Interviewer: We start with a 76-residue minibinder and its target, a DUF6415 family natural product biosynthesis protein from Streptomyces, possibly just one domain of it.

Target: MTTTVAKLRADAEVLALVETALSWDLHSADLPAVEDALSMAQKFTGYGRAVVDELRTQCLNIVADSDVAARATATLGEASRRLYLRPLVGSASPRSAAQRAQNLARLVQSLLRAVEQVNEARALITRSQQGAHTTSKGTS

Starting binder: MRKELIKLRLEGFDIMAKAVNEGVGNPEVMELYSEYLLLLEELAEGKNLKKQIKKVKKAIKKNKKKIKKIKKKIKQ

Predicted complex (target, then binder):
């Protein structure tokens, strides 16, 4: 496994690219070069697939009937469709390439939000169980 | 009803993914796909599952028709 510093740097690089892609006005004449947009789309796809693997693993550790589990399951199903679209070829228009990258950037954000929601649900369950053990009604 | 909504959303994704793959890089198809994604996010903010199911069914039907029209333009 890579070190924690290497992982943090890789995440920061992808997140900066996500923000860049989301800043594009797809109706503007000032779109990135096709090659740059396709490169970003490829990075978002690879990163998104890694986050999907993590989300699947984390979902094994939450209550299956919870609202959080249902939303995460839907996100996983949708991600499997969105992350395996046929790659655009180099003859794609700048608008299509930018749009593909932008759609993938939004998916990365959605996946990261889903991971955070699952982590919060796990933390709340742990706190609730610990609170039941540490709280006493005898102090009154 | 939540399970039915999830199934419909995935059915819609399968239809749109096929259109995107067949039209690789076509801007009209890509825009239709992006609109579908935004619709789903907007609907998820509401709690009325019957209304969401109805709107997703309508969007799938509408997008199938638009995809057929786009394919005709490309074939010309």

How does the design sit?

Designer: Every structure and binding effect here is computed, not measured. The binder lays two helices and their connecting loop against an arginine-rich surface. Its first helix runs past target A74, G77, E78 and R81 to a loop carrying L85, R86 and L88. Its second reaches target R82, R95, Q99, R100 and N103. This design is our initial template, meaning the best so far, from which each variant is made.

Interviewer: What happens with M30T and E31W, in the second helix?

Designer: They are predicted to impair binding severely. In the template, binder M30 rests against target R100, and E31 forms a salt bridge with target R95. The variant has no reliable placement. Trading a charged partner for a bulky ring could be costly, but either mutation may be responsible.

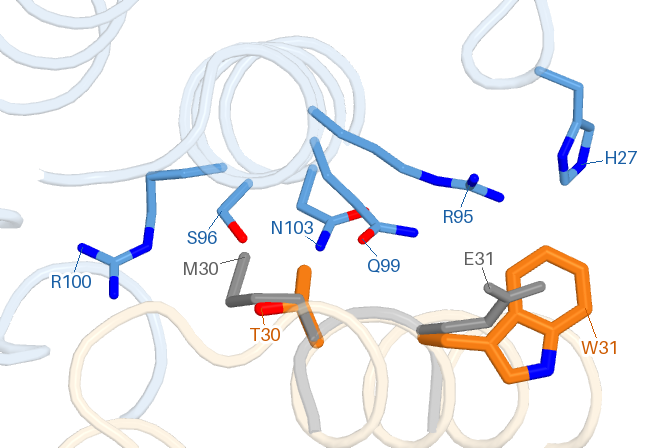
Binder M30T and E31W near target R95, Q99 and R100, with old side chains gray, new ones orange and target residues blue. In every panel, a dashed line is a polar contact in that particular model; only those that persist from model to model count as bonds in the text.

Interviewer: And E31D with L37F?

Designer: A large predicted loss, with no dependable pose. Aspartate keeps the charge but is shorter, so it may not reach target R95. Binder L37 fits against target R82 and N103, where a rigid ring might crowd.

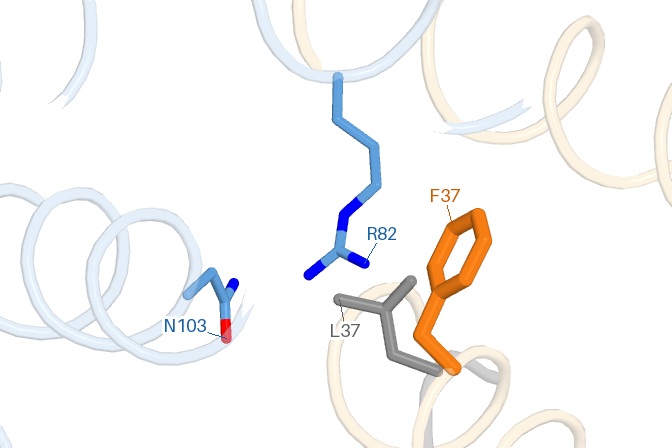
Binder L37F beside target R82 and N103.

Interviewer: How about V24T, in the loop, with E31R?

Designer: Predicted binding falls sharply, and the arrangement becomes uncertain. Threonine puts a hydroxyl where binder V24 leans on target R86 and L88. Arginine at 31 would face target R95 with a like charge, making repulsion plausible.

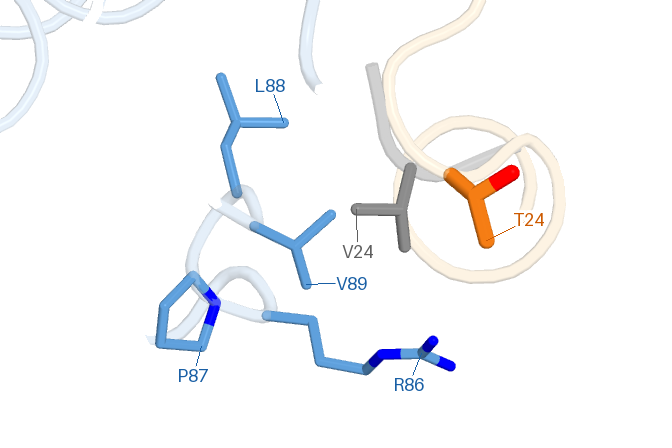
Binder V24T beside target R86, P87 and L88.

Interviewer: What do F13Y and D14P do in the first helix?

Designer: They bring a large predicted loss. Binder F13 lies against target E78, R81 and R82, while D14 pairs with R81. Proline removes that charge and tends to disrupt helices. With no trustworthy pose, the tyrosine's own effect is unknown.

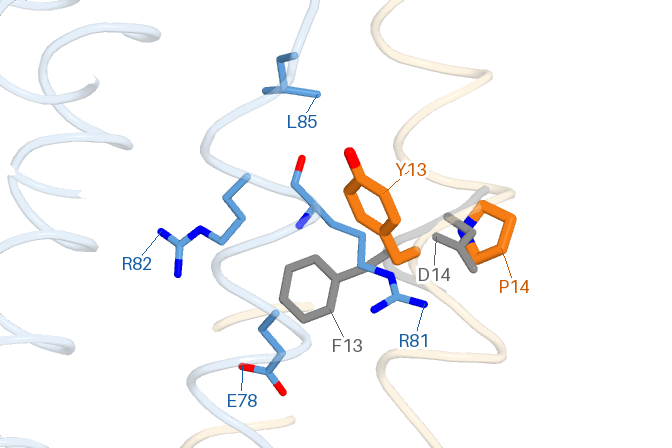
Binder F13Y and D14P with target E78, R81 and R82.

Interviewer: What about K7R, M30D and L32K together?

Designer: They are predicted to improve binding, and all three enter the template. Position 30 exchanges methionine's contact with target R100 for an aspartate that nestles against target S96 and hydrogen-bonds to it. An acid may also suit the surrounding arginines. Positions 7 and 32 make no lasting target contact before or after, though that doesn't exclude a contribution.

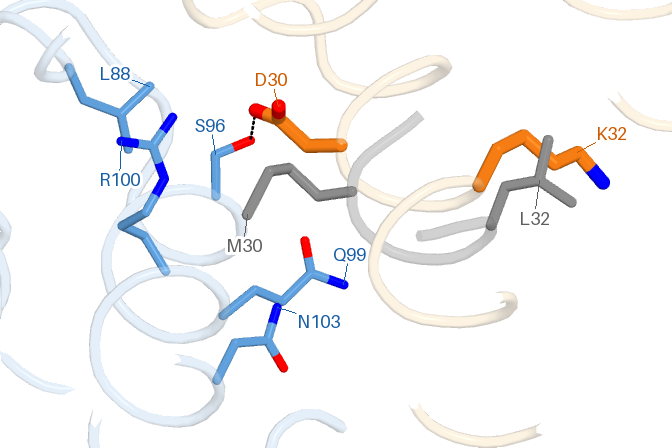
Binder M30D and L32K with target S96, Q99 and R100.

Interviewer: And if D30M comes with K55E, in the third helix?

Designer: That gives a large predicted loss and no reliable pose. Methionine cannot supply aspartate's hydrogen bond to target S96. Binder K55 has no regular contact with the target, but reversing its charge could affect the binder itself.

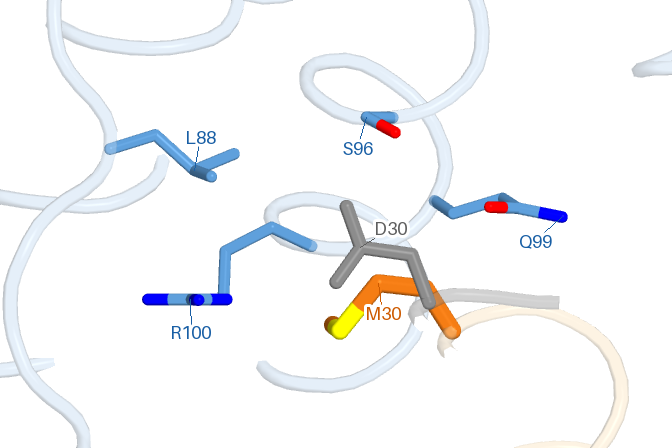
Binder D30M near target S96, Q99 and R100.

Interviewer: How do G25H and Y33D fare?

Designer: They are predicted to impair binding greatly, leaving the placement unresolved. Binder G25 only grazes target L88 and S96, and histidine may not fit that turn. Binder Y33 covers target L85, a greasy side chain that a small, charged aspartate would complement poorly.

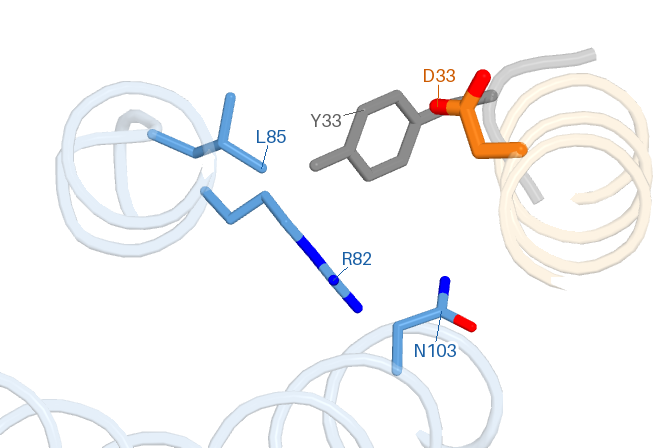
Binder Y33D with target R82, L85 and N103.

Interviewer: What comes of G23Y and E42K?

Designer: A predicted gain, so both join the template. Neither binder position, in the loop or the second helix, keeps steady contact with the target before or after. The contacts don't explain this one.

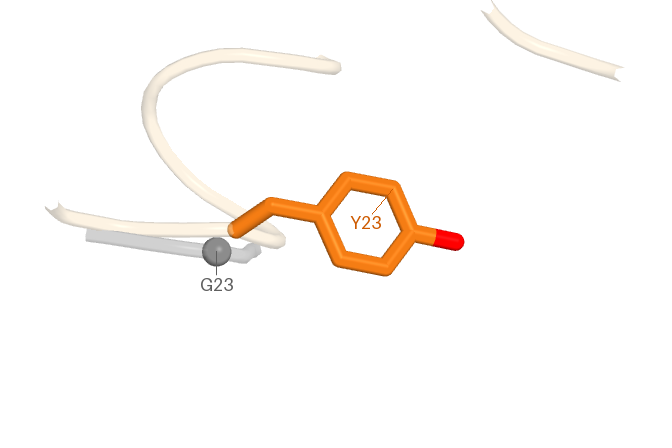
Binder G23Y, with no target residue close enough to be drawn.

Interviewer: And L10V with L37Y?

Designer: The predicted loss is large. Binder L10 touches target G77, E78 and R81, whereas the shorter valine misses E78. At 37, tyrosine keeps target R82, gives up N103, leans on R106, and hydrogen-bonds to the R106 backbone and to S110. Binder R2 also picks up target A70. The new contacts apparently don't make up for the fit of the two leucines.

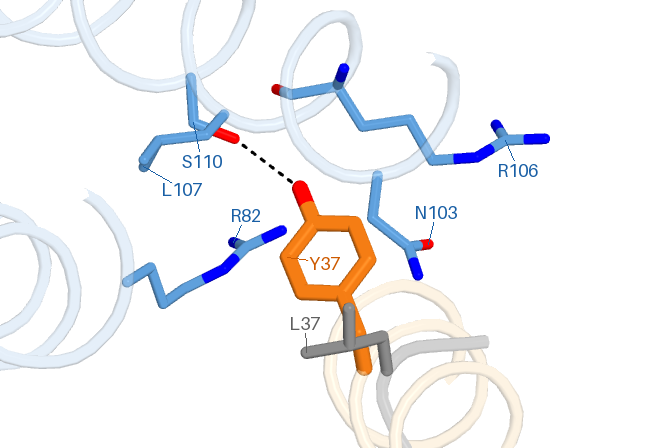
Binder L37Y with target R82, N103, R106 and S110.

Interviewer: What about E31V and Y33L?

Designer: Binding is predicted to suffer badly. Binder E31 has a salt bridge to target R95 and a hydrogen bond to Q99, and valine keeps neither. Leucine at 33 only brushes target L85, which tyrosine covers. The pose shifts, and binder D30 loses its hold on target S96, so the disruption spreads beyond the mutated positions.

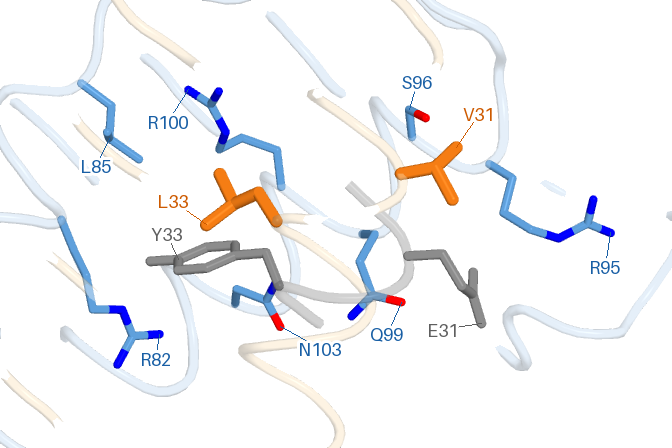
Binder E31V and Y33L with target L85, R95 and Q99.

Interviewer: Suppose P27D accompanies D30M?

Designer: That is a large predicted loss, with no clear docking arrangement. Binder P27, at the start of the second helix, skims target S96 and may help shape that corner. D30's hydrogen bond to S96 is removed, and an acid at 27 doesn't appear to substitute.

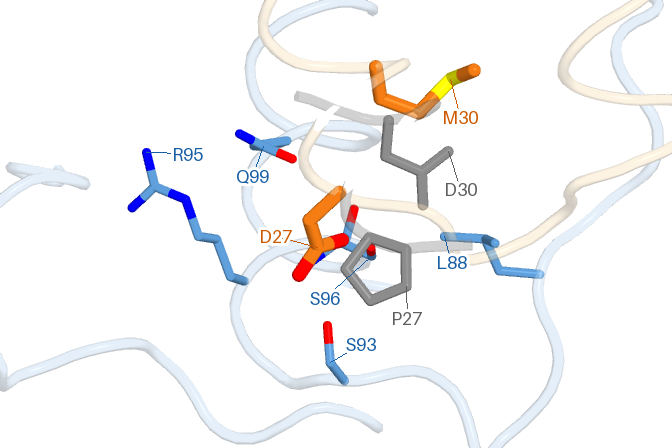
Binder P27D and D30M near target S93, R95 and S96.

Interviewer: And F13M with D30T?

Designer: These are predicted to impair binding heavily, and the pose is undetermined. Flexible methionine replaces the ring lying on target E78, R81 and R82. Threonine can hydrogen-bond, but lacks the charge and geometry of the aspartate at target S96. Their effects can't be separated.

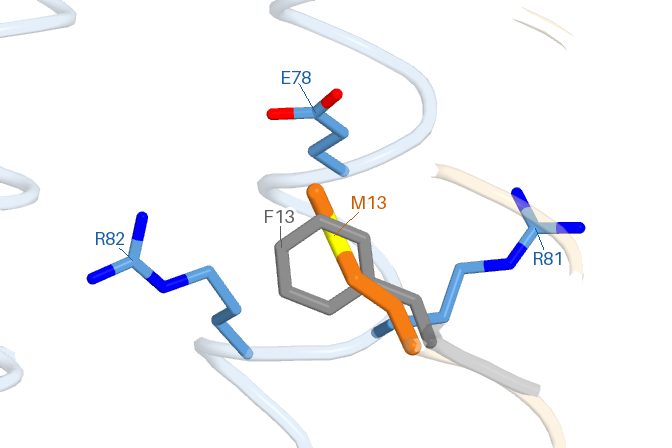
Binder F13M beside target E78, R81 and R82.

Interviewer: How about D30E and K32L?

Designer: Predicted binding is essentially unchanged, and the template stays. Glutamate still touches target S96, but exchanges the hydrogen bond for a salt bridge to target R100. Position 32 remains out of steady contact. This suggests that either acid can serve at 30.

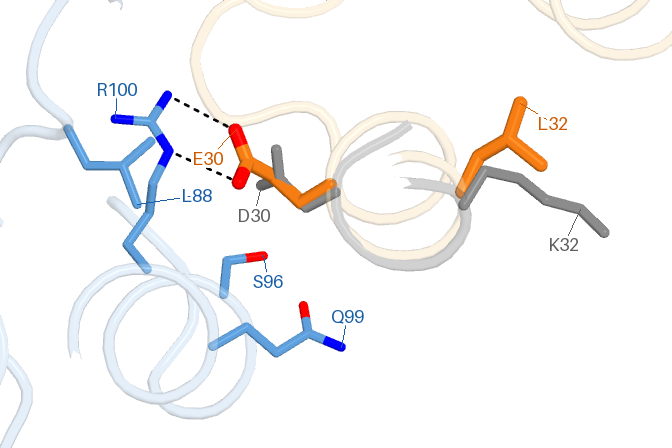
Binder D30E and K32L with target S96 and R100.

Interviewer: What follows from F13L and N26D?

Designer: A predicted gain, and the template takes both. Leucine meets the same target residues as phenylalanine, E78, R81 and R82, while binder D14 now packs against R81, as it does in the starting design. In the loop, N26 lightly touches target S96, and aspartate has no lasting contact. A neater fit at 13 or extra negative charge could help, but neither is tested alone.

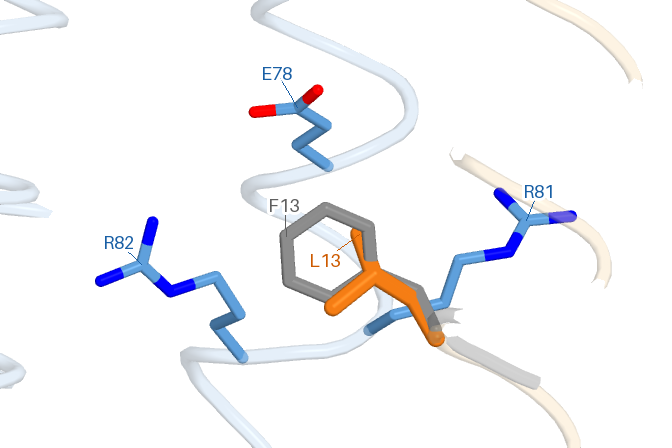
Binder F13L with target E78, R81 and R82.

Interviewer: And V20I with G25R?

Designer: Predicted binding drops steeply, with no credible pose. Isoleucine adds bulk where binder V20 meets target L85. Arginine replaces a glycine skirting target L88 and S96, bringing size and positive charge toward an already basic patch.

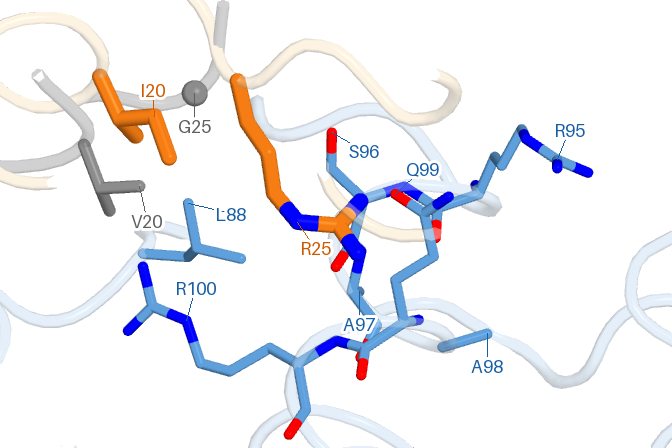
Binder V20I and G25R with target L88, R95, S96 and R100.

Interviewer: What do the reversions R7K and D30M do?

Designer: They are predicted to impair binding, clearly though not drastically. Methionine settles against target Q99 and R100 in place of aspartate's contact and hydrogen bond with S96. Position 7 has no steady target contact either way, so I suspect position 30, consistent with the other variants that remove its acid.

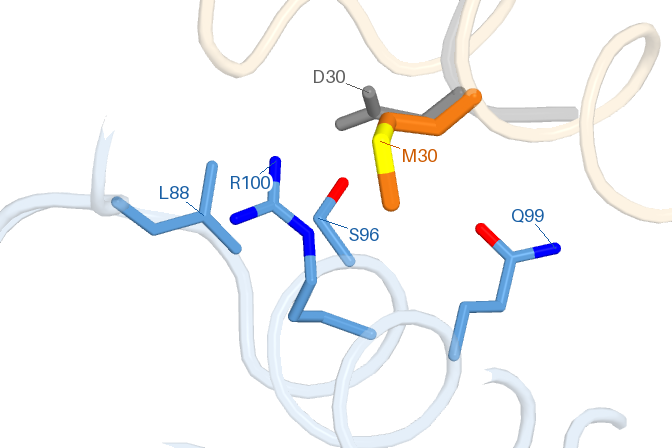
Binder D30M with target S96, Q99 and R100.

Interviewer: How do A17F, S34K and E41S turn out?

Designer: As a large predicted loss, without a dependable placement. Binder A17 just reaches target R81 and L85, perhaps leaving no room for a ring. S34 touches target Q99 and hydrogen-bonds to N103, a fit that long lysine may spoil. E41S removes an acid at the fringe of target R106. Any of them could contribute.

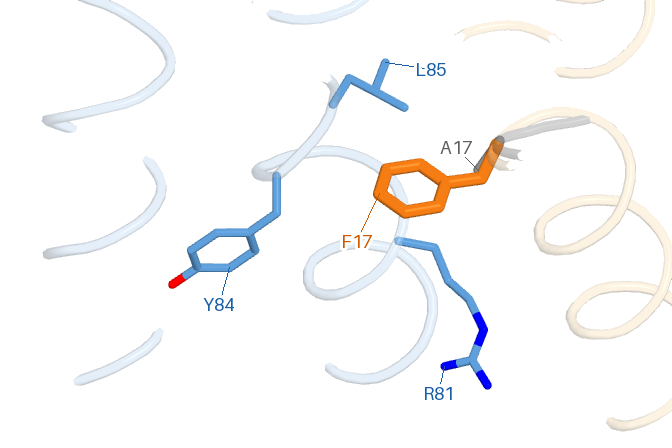
Binder A17F near target R81, Y84 and L85.

Interviewer: And N21Q with L37Q?

Designer: They are predicted to impair binding substantially, and the pose is uncertain. Binder N21 lies against target L85 and R86, with hydrogen bonds to R86 involving the backbone on each side. An extra methylene could upset that geometry. Glutamine at 37 puts a polar group where leucine fits against target R82 and N103.

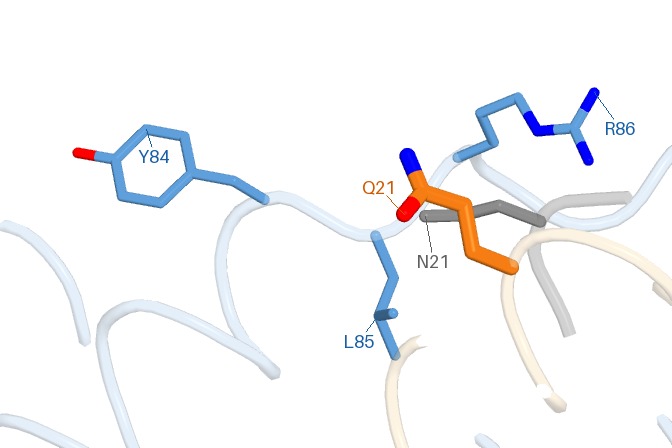
Binder N21Q with target Y84, L85 and R86.

Interviewer: Which design is best overall?

Designer: The template carrying K7R, F13L, G23Y, N26D, M30D, L32K and E42K. It shows a large predicted gain over the start, and its interface is modelled with confidence.

Final binder: MRKELIRLRLEGLDIMAKAVNEYVGDPEVDEKYSEYLLLLEKLAEGKNLKKQIKKVKKAIKKNKKKIKKIKKKIKQ

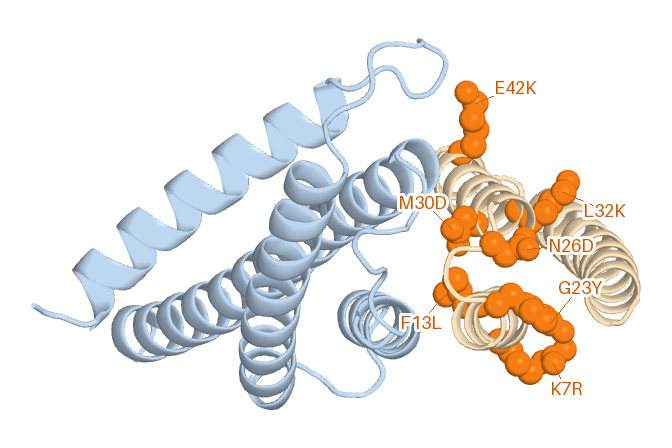
The final complex, with the target pale blue, the binder pale orange and side chains that differ from the start as orange spheres.

Interviewer: So what does this target want from a binder?

Designer: The predictions favor close nonpolar packing bordered by well-placed charges. On the first helix, binder I6, L10 and L13 cover the target from A74 to R82, while R9 pairs with target E78 and D14 with R81. Binder V20, V24 and Y33 enclose the target loop from L85 to L88, with N21 hydrogen-bonding to R86.

On the second helix, they favor an acid at 30 near target S96 and R100, glutamate at 31 for R95 and Q99, and a small polar serine at 34 for N103. Leucine at 37 fits against target R82 and N103, and L38 rests on R106.

They argue against losing the acids at 30 and 31, adding bulk at 17, 25 or 34, shrinking 10 or 33, replacing L37 with a ring or polar group, and putting proline within the first helix. Since every variant combines mutations, these single-position preferences remain inferences.